# Shaping a minibinder against Cas2

The target is the CRISPR-associated endoribonuclease Cas2, from bacteria: MYIIAVYDINTETREGRRALNKIFKLMKKYLIHIQKSVFEGELTKAQFQKMKLEVMQIIDPDCDSVIYFSSRDSRWLDKEVHGLGKDTTDNFI

The starting design is an 88-residue minibinder: MSEAEKEMLKLQKELRKMVKSGNADPEDVQDTLIRILIIVRNDKKLIKKFIKFLKEIIKELEKDDSPWAKSVKQLFDTALFIAKKLLQ

A model of the two together, with the target as the first chain:
Amino acid sequence: MYIIAVYDINTETREGRRALNKIFKLMKKYLIHIQKSVFEGELTKAQFQKMKLEVMQIIDPDCDSVIYFSSRDSRWLDKEVHGLGKDTTDNFI
Amino acid sequence: MSEAEKEMLKLQKELRKMVKSGNADPEDVQDTLIRILIIVRNDKKLIKKFIKFLKEIIKELEKDDSPWAKSVKQLFDTALFIAKKLLQ
């Protein structure tokens, strides 16, 4: 399945700034950084569930947010890489 | 016109057909929105064009109180949030 993840971490506190660093490292473990706080990539269902559980242990649900936007069918990814590869320098897309 | 813009416009046309039908599978809508986000993610000009499109469709969906329209609107709202985040 293909995932776009975006987070917004409250950094007004030292705990929040530490959480921001931890979340960035965690997202890089599973996904590819696009820009800002936005990540993308293909994961299995098991990897996605594991990543979500690990995220929940870092964030403060009262002031932080993480949004996942997922596609069940990644067959379109091959089509997009082929077309976008002509117009971009990035081998991934 | 770039290849990315051509594909974005093609997928936007597909989304308009899905919304107009009133019964498209929400997962097909979600898949198509994600495809556009990936196409435009590194091009602020295309992101701005996509934001305009998303706002237009959200306004149309707000006129429909059906459970289908509410579900599809939430998918467009999510895509809009992500597109705005990419633009910042």

The site lies mostly on the target's strands, where Tyr2, Ile4, Val6, Ile67 and Phe69 form a largely hydrophobic surface, with Trp76 on a helix alongside. Around it sit the target's charged Asp8, Glu40, Arg72 and Glu80. The binder covers this area with helices 2 and 4.

All structures and outcomes here are computed, and none has been confirmed by experiment.

## 1. Ile34Leu

The binder's Ile34, on helix 2, rests against target Phe69, Ser70, Ser71 and Trp76. Does Ile34Leu sacrifice predicted binding strength?

Result: No, predicted strength is about the same, and the starting design remains the running best.

Leucine keeps those contacts and also reaches target Tyr2 and Ile4. Touching more residues does not by itself improve a design: the binder's Ile38 meanwhile loses target Glu40, and its Ile39 loses target Glu80, which may cancel the gain.

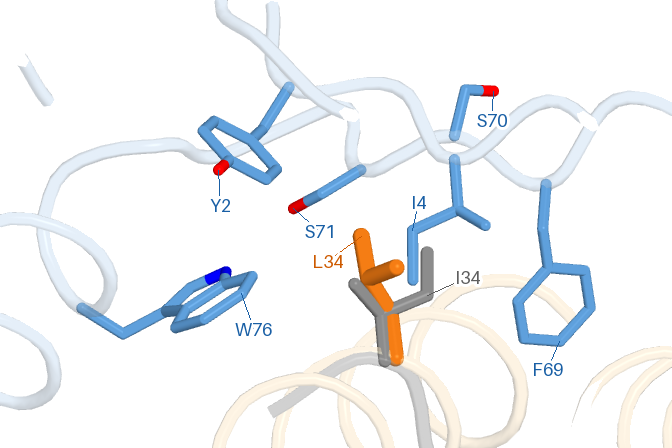
Ile34Leu, with the old side chain in gray, the new one in orange, and target Tyr2, Ile4, Phe69, Ser70, Ser71 and Trp76 in blue. Throughout, dashed lines are the polar contacts of just the one model drawn; the text goes by what most predictions agree on, which may be fewer bonds.

## 2. Arg41His

The binder's Arg41, on helix 2, touches target Ile34 and forms a salt bridge with target Glu40. What is the predicted binding consequence of Arg41His?

Result: Decline.

The mutant cannot be placed reliably on the target, so its contacts are unknown. Histidine is shorter and mostly neutral, and probably cannot sustain the salt bridge.

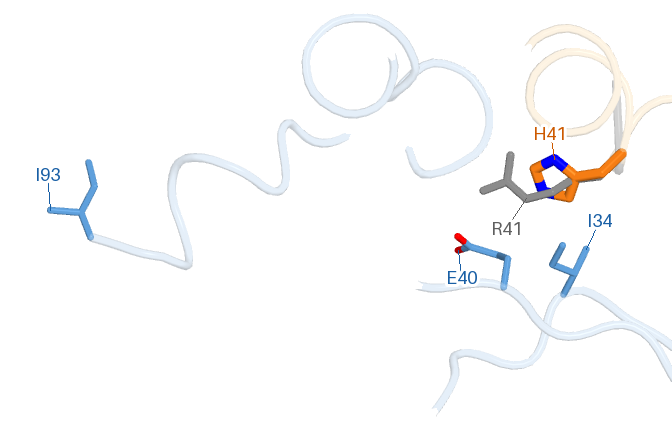
Arg41His with target Ile34, Glu40 and Ile93.

## 3. Ser2His + Ile82Lys

The binder's Ser2 is a loop residue with no lasting target contact, while its Ile82, on helix 4, lies against target Ile4 and Phe69. If we introduce Ser2His + Ile82Lys, does predicted binding go down?

Result: Yes, it drops.

No trustworthy bound structure emerges. Burying lysine's charge on a hydrophobic surface is the likelier cause, though neither replacement is tested alone.

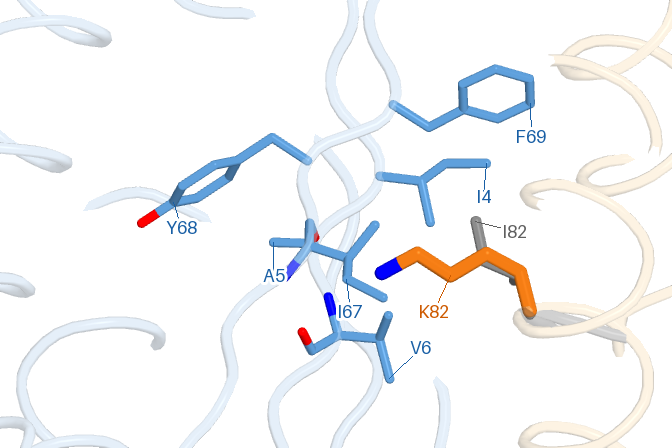
Ile82Lys laid onto the earlier design's pose, with target Ile4, Val6, Ile67 and Phe69.

## 4. Ile82Val

Valine shortens the same binder side chain over target Ile4 and Phe69 while keeping it hydrophobic. Does Ile82Val sacrifice modelled binding strength?

Result: Yes, modelled strength falls, and Ile82 stays.

The mutant's placement is uncertain. Since valine is just one carbon smaller, this position seems to need bulk as well as hydrophobicity.

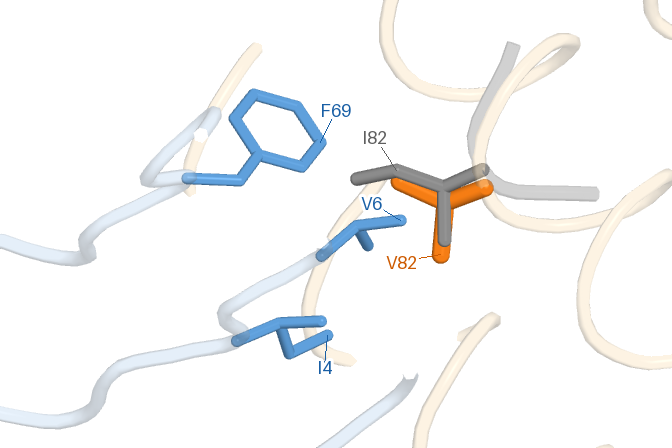
Ile82Val with target Ile4, Val6 and Phe69.

## 5. Leu33Arg + Lys85Arg

The binder's Leu33, on helix 2, touches target Phe69. Its Lys85, on helix 4, lies along target Val6 and pairs with the charge of Asp8. If we introduce Leu33Arg + Lys85Arg, is binding expected to go down?

Result: Yes, it is expected to drop.

There is no dependable structure to inspect. Leu33Arg puts a charge into hydrophobic packing, while Lys85Arg keeps its charge but changes shape, and either could be responsible.

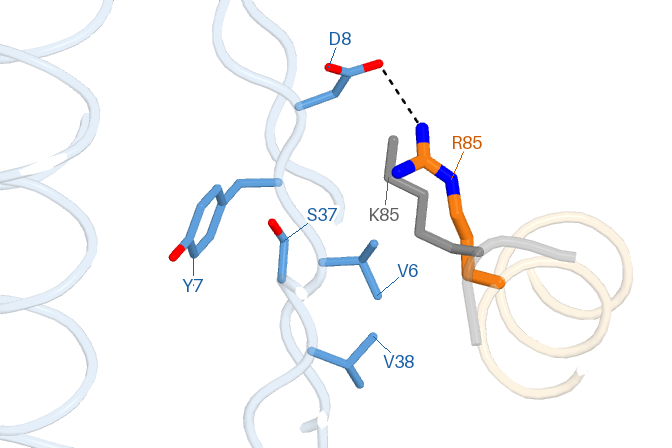
Lys85Arg with target Val6, Tyr7, Asp8, Ser37 and Val38.

## 6. Ile34Val

The binder's Ile34 still sits against target Phe69, Ser70, Ser71 and Trp76. Which word describes the predicted effect of Ile34Val on binding?

Result: Improvement. This mutant becomes the running best.

Valine keeps target Phe69, Ser70 and Ser71, picks up Ile4 and, in this structure, loses Trp76. Leucine made little difference here, so a smaller side chain may let helix 2 settle more comfortably against the strands.

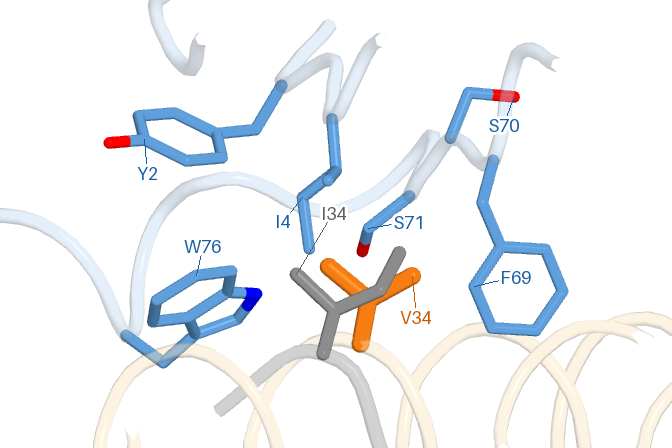
Ile34Val with target Tyr2, Ile4, Phe69, Ser70, Ser71 and Trp76.

## 7. Glu7Lys

The binder's Glu7, on helix 1, makes no consistent contact, though in the starting design it lies near the similarly charged target Glu80. Does Glu7Lys sacrifice predicted binding strength?

Result: No, predicted strength is roughly preserved. The running best keeps Glu7.

Lysine forms a salt bridge with target Glu80, to no clear benefit. Charge pairs at the rim of an interface often add little because water competes for both partners, which may be the case here.

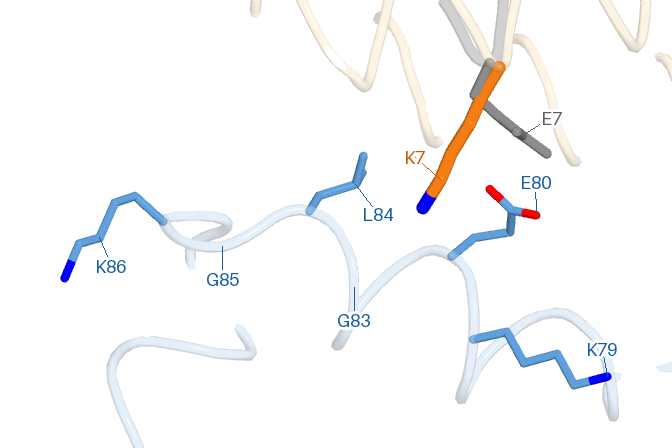
Glu7Lys with target Lys79, Glu80, Leu84 and Lys86.

## 8. Asn42Phe

The binder's Asn42, in the loop after helix 2, only grazes target Ile34. If we introduce Asn42Phe, does computed binding go down?

Result: No, it goes up, and Phe42 joins the running best.

The ring packs against target Ile34. A large nonpolar side chain probably covers this hydrophobic residue better than the small, polar asparagine can.

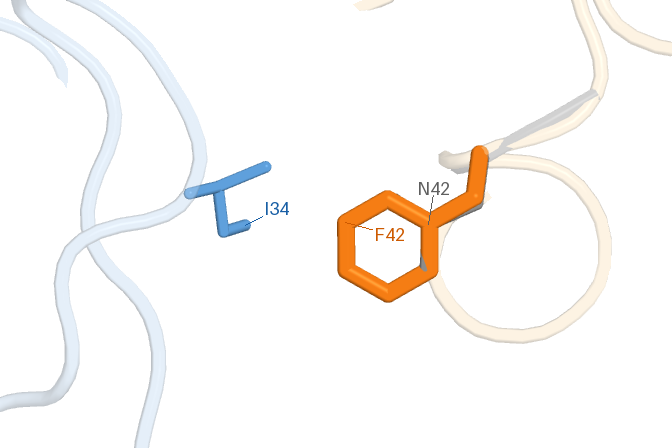
Asn42Phe beside target Ile34, with the old binder laid onto the new pose.

## 9. Ile38Val

The binder's Ile38, on helix 2, contacts target Tyr2, Ile4 and Glu40. What change in binding is predicted for Ile38Val?

Result: Negligible. The running best is unchanged.

Valine keeps target Tyr2 and trades Ile4 and Glu40 for Trp76, while the binder's Arg35 gains a salt bridge with target Glu80. The gains and losses appear to balance.

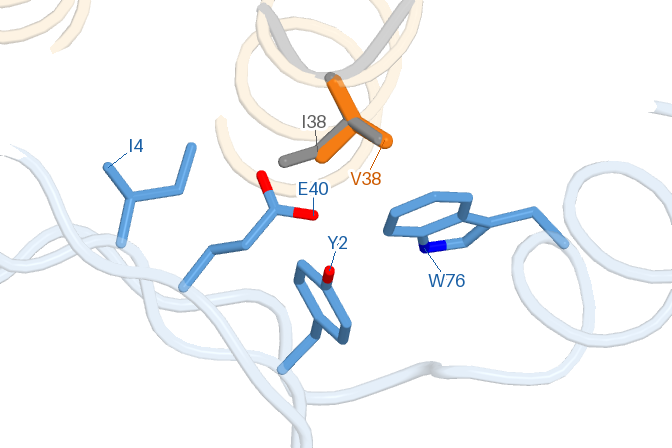
Ile38Val with target Tyr2, Ile4, Glu40 and Trp76, the old binder laid onto the new pose.

## 10. Ile39Thr

In the running best, Ile39 on helix 2 has no regular partner on the target. Does Ile39Thr cost any predicted binding strength?

Result: No, predicted strength stays about level, and the replacement is not adopted.

Threonine finds no regular partner either, which probably explains why the added polarity matters so little.

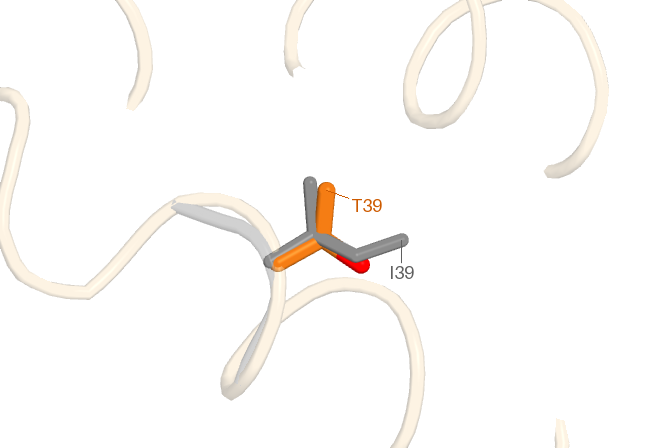
Ile39Thr, with the old binder laid onto the new pose and no target residue close enough to draw.

## 11. Leu33Ile + Arg41His

On the binder's helix 2, Leu33 leans on target Phe69 and Arg41 holds its salt bridge with target Glu40. If we introduce Leu33Ile + Arg41His, does predicted binding go down?

Result: Yes, it drops sharply.

The bound arrangement is unresolved. Arg41His already hurt the starting design, so a lost salt bridge is a plausible contributor. Isoleucine's different branching may add to the damage, but the running best has also changed since that comparison.

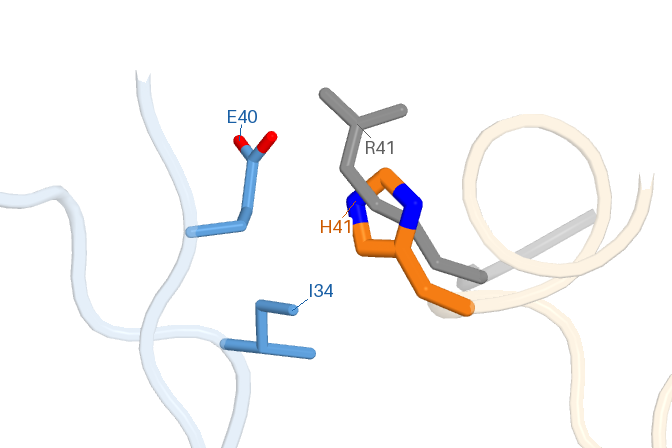
Arg41His with target Ile34 and Glu40.

## 12. Gln30Met + Gln88Val

The binder's Gln30, on helix 2, touches target Phe69 and hydrogen-bonds to the backbone of Ser70. Its terminal Gln88 just brushes target Gln35. What word sums up the modelled binding effect of Gln30Met + Gln88Val?

Result: Decline, and a large one.

The structure is too uncertain to show new contacts. Methionine cannot reproduce glutamine's hydrogen bond, which could explain the loss, but Gln88Val may share the blame.

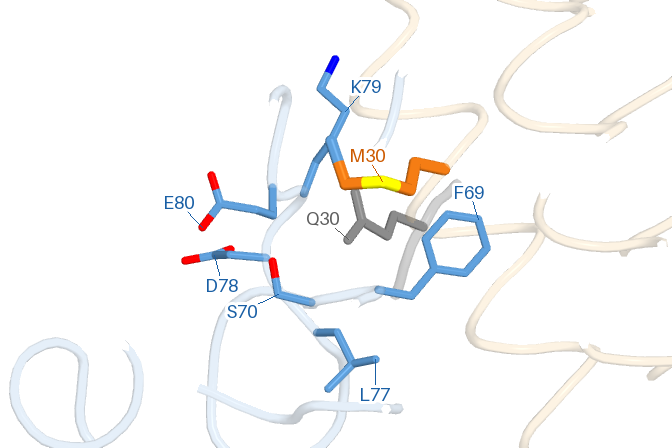
Gln30Met with target Phe69, Ser70 and Leu77 through Glu80.

## 13. Arg41Gln

Here the binder's Arg41, partner of target Glu40, becomes a neutral polar residue. Does Arg41Gln sacrifice predicted binding strength?

Result: Yes, predicted strength falls steeply, and Arg41 stays.

This mutant has no reliable placement. With histidine and glutamine both faring poorly, the position most likely needs a positive charge with enough reach to meet target Glu40.

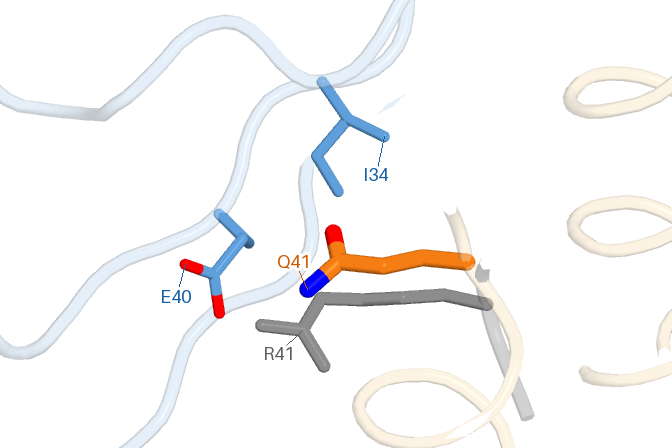
Arg41Gln with target Ile34 and Glu40.

## 14. Gln30Ala + Ile38Val

The binder's Gln30 contacts target Phe69 and the Ser70 backbone, while its Ile38 meets target Tyr2, Ile4 and Glu40. If we introduce Gln30Ala + Ile38Val, does computed binding go down?

Result: Yes, it drops, and the running best stands.

Ala30 still touches target Phe69 but lacks the hydrogen bond, and Val38 meets target Tyr2 and Trp76. The binder's Val34 also shifts from target Ser70 toward Ile4. Because Ile38Val alone was neutral on this same running best, the evidence points to Gln30Ala, probably through the missing hydrogen bond.

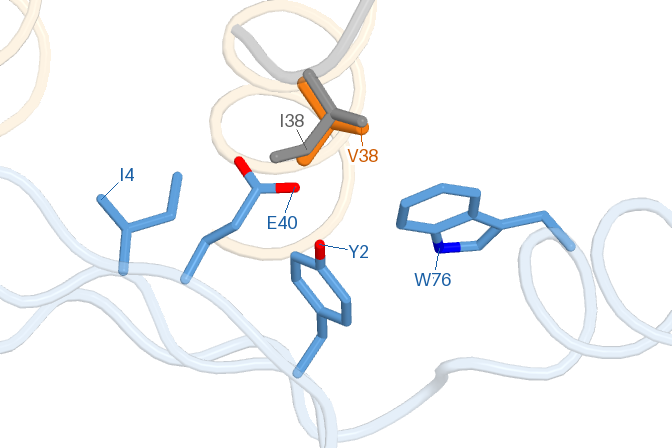
Ile38Val with target Tyr2, Ile4, Glu40 and Trp76.

## 15. Gln74Lys + Leu75Lys + Phe81Ile

On the binder's helix 4, Gln74 has no stable contact, Leu75 skims target Phe69, and Phe81 rests on target Val6 and Ile67. What is the predicted binding consequence of Gln74Lys + Leu75Lys + Phe81Ile?

Result: Improvement. All three replacements enter the running best.

The lysines engage the target no more than their predecessors did, and Ile81 keeps only target Ile67. The binder's Asp31 also loses its hydrogen bond to target Ser71. These contacts do not explain the gain, and no single replacement can be credited.

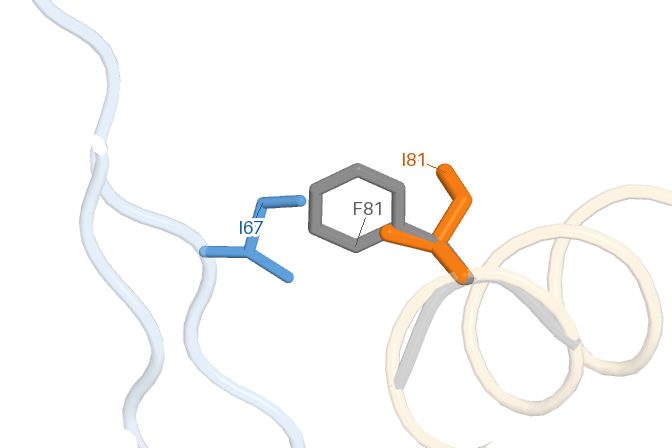
Phe81Ile beside target Ile67, with the old binder laid onto the new pose.

## 16. Ile38Val + Ile39Thr

The binder's Ile38 now contacts target Tyr2, Ile4, Glu40 and Trp76, and its Ile39 lies against target Glu80. Does Ile38Val + Ile39Thr sacrifice predicted binding strength?

Result: No, predicted strength improves, and both replacements are kept.

Val38 sits against target Tyr2 and Trp76, while Thr39 hydrogen-bonds to target Glu80. A hydroxyl plausibly suits that carboxylate better than a hydrocarbon does. Each replacement was neutral alone on an earlier running best, so the gain may depend on their pairing, on the helix 4 changes, or on both.

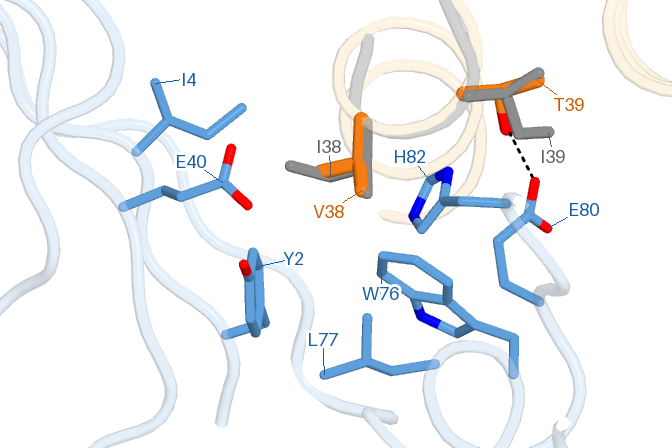
Ile38Val + Ile39Thr with target Tyr2, Ile4, Glu40, Trp76 and Glu80.

## The best design overall

Mutant 16 is the best design, and it is predicted to bind far better than the start. It carries Ile34Val + Ile38Val + Ile39Thr + Asn42Phe + Gln74Lys + Leu75Lys + Phe81Ile.

Its sequence is: MSEAEKEMLKLQKELRKMVKSGNADPEDVQDTLVRILVTVRFDKKLIKKFIKFLKEIIKELEKDDSPWAKSVKKKFDTALIIAKKLLQ

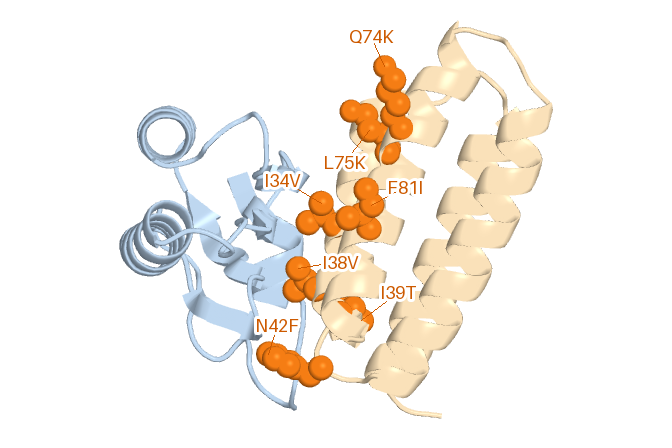
The final complex, with the target in pale blue, the binder in pale orange, and side chains that differ from the start as orange spheres.

## What Cas2 wants from a binder

The predictions favor a closely fitted hydrophobic center, with the binder's Leu33, Val34, Leu37 and Ile82 covering the patch around target Ile4 and Phe69. Size preferences are local: valine beats isoleucine at binder position 34, and the reverse holds at 82. A large nonpolar residue at binder position 42 extends the packing to target Ile34.

Around that center, they favor specific polar partners: Arg41 for target Glu40 and Gln30 for the target's Ser70 backbone. Thr39, facing target Glu80, is favored together with Val38 in the final setting. The best design also pairs Lys85 with target Asp8, and Asp25, Asp28 and Asp31 with target Arg72, though no mutant isolates their value.

The predictions argue against histidine or glutamine at binder position 41, giving up the hydrogen bond at 30, and shrinking Ile82. Positive charges at 33 or 82 also look risky, although they appear only alongside other replacements. An extra salt bridge from binder position 7 brings no clear predicted benefit.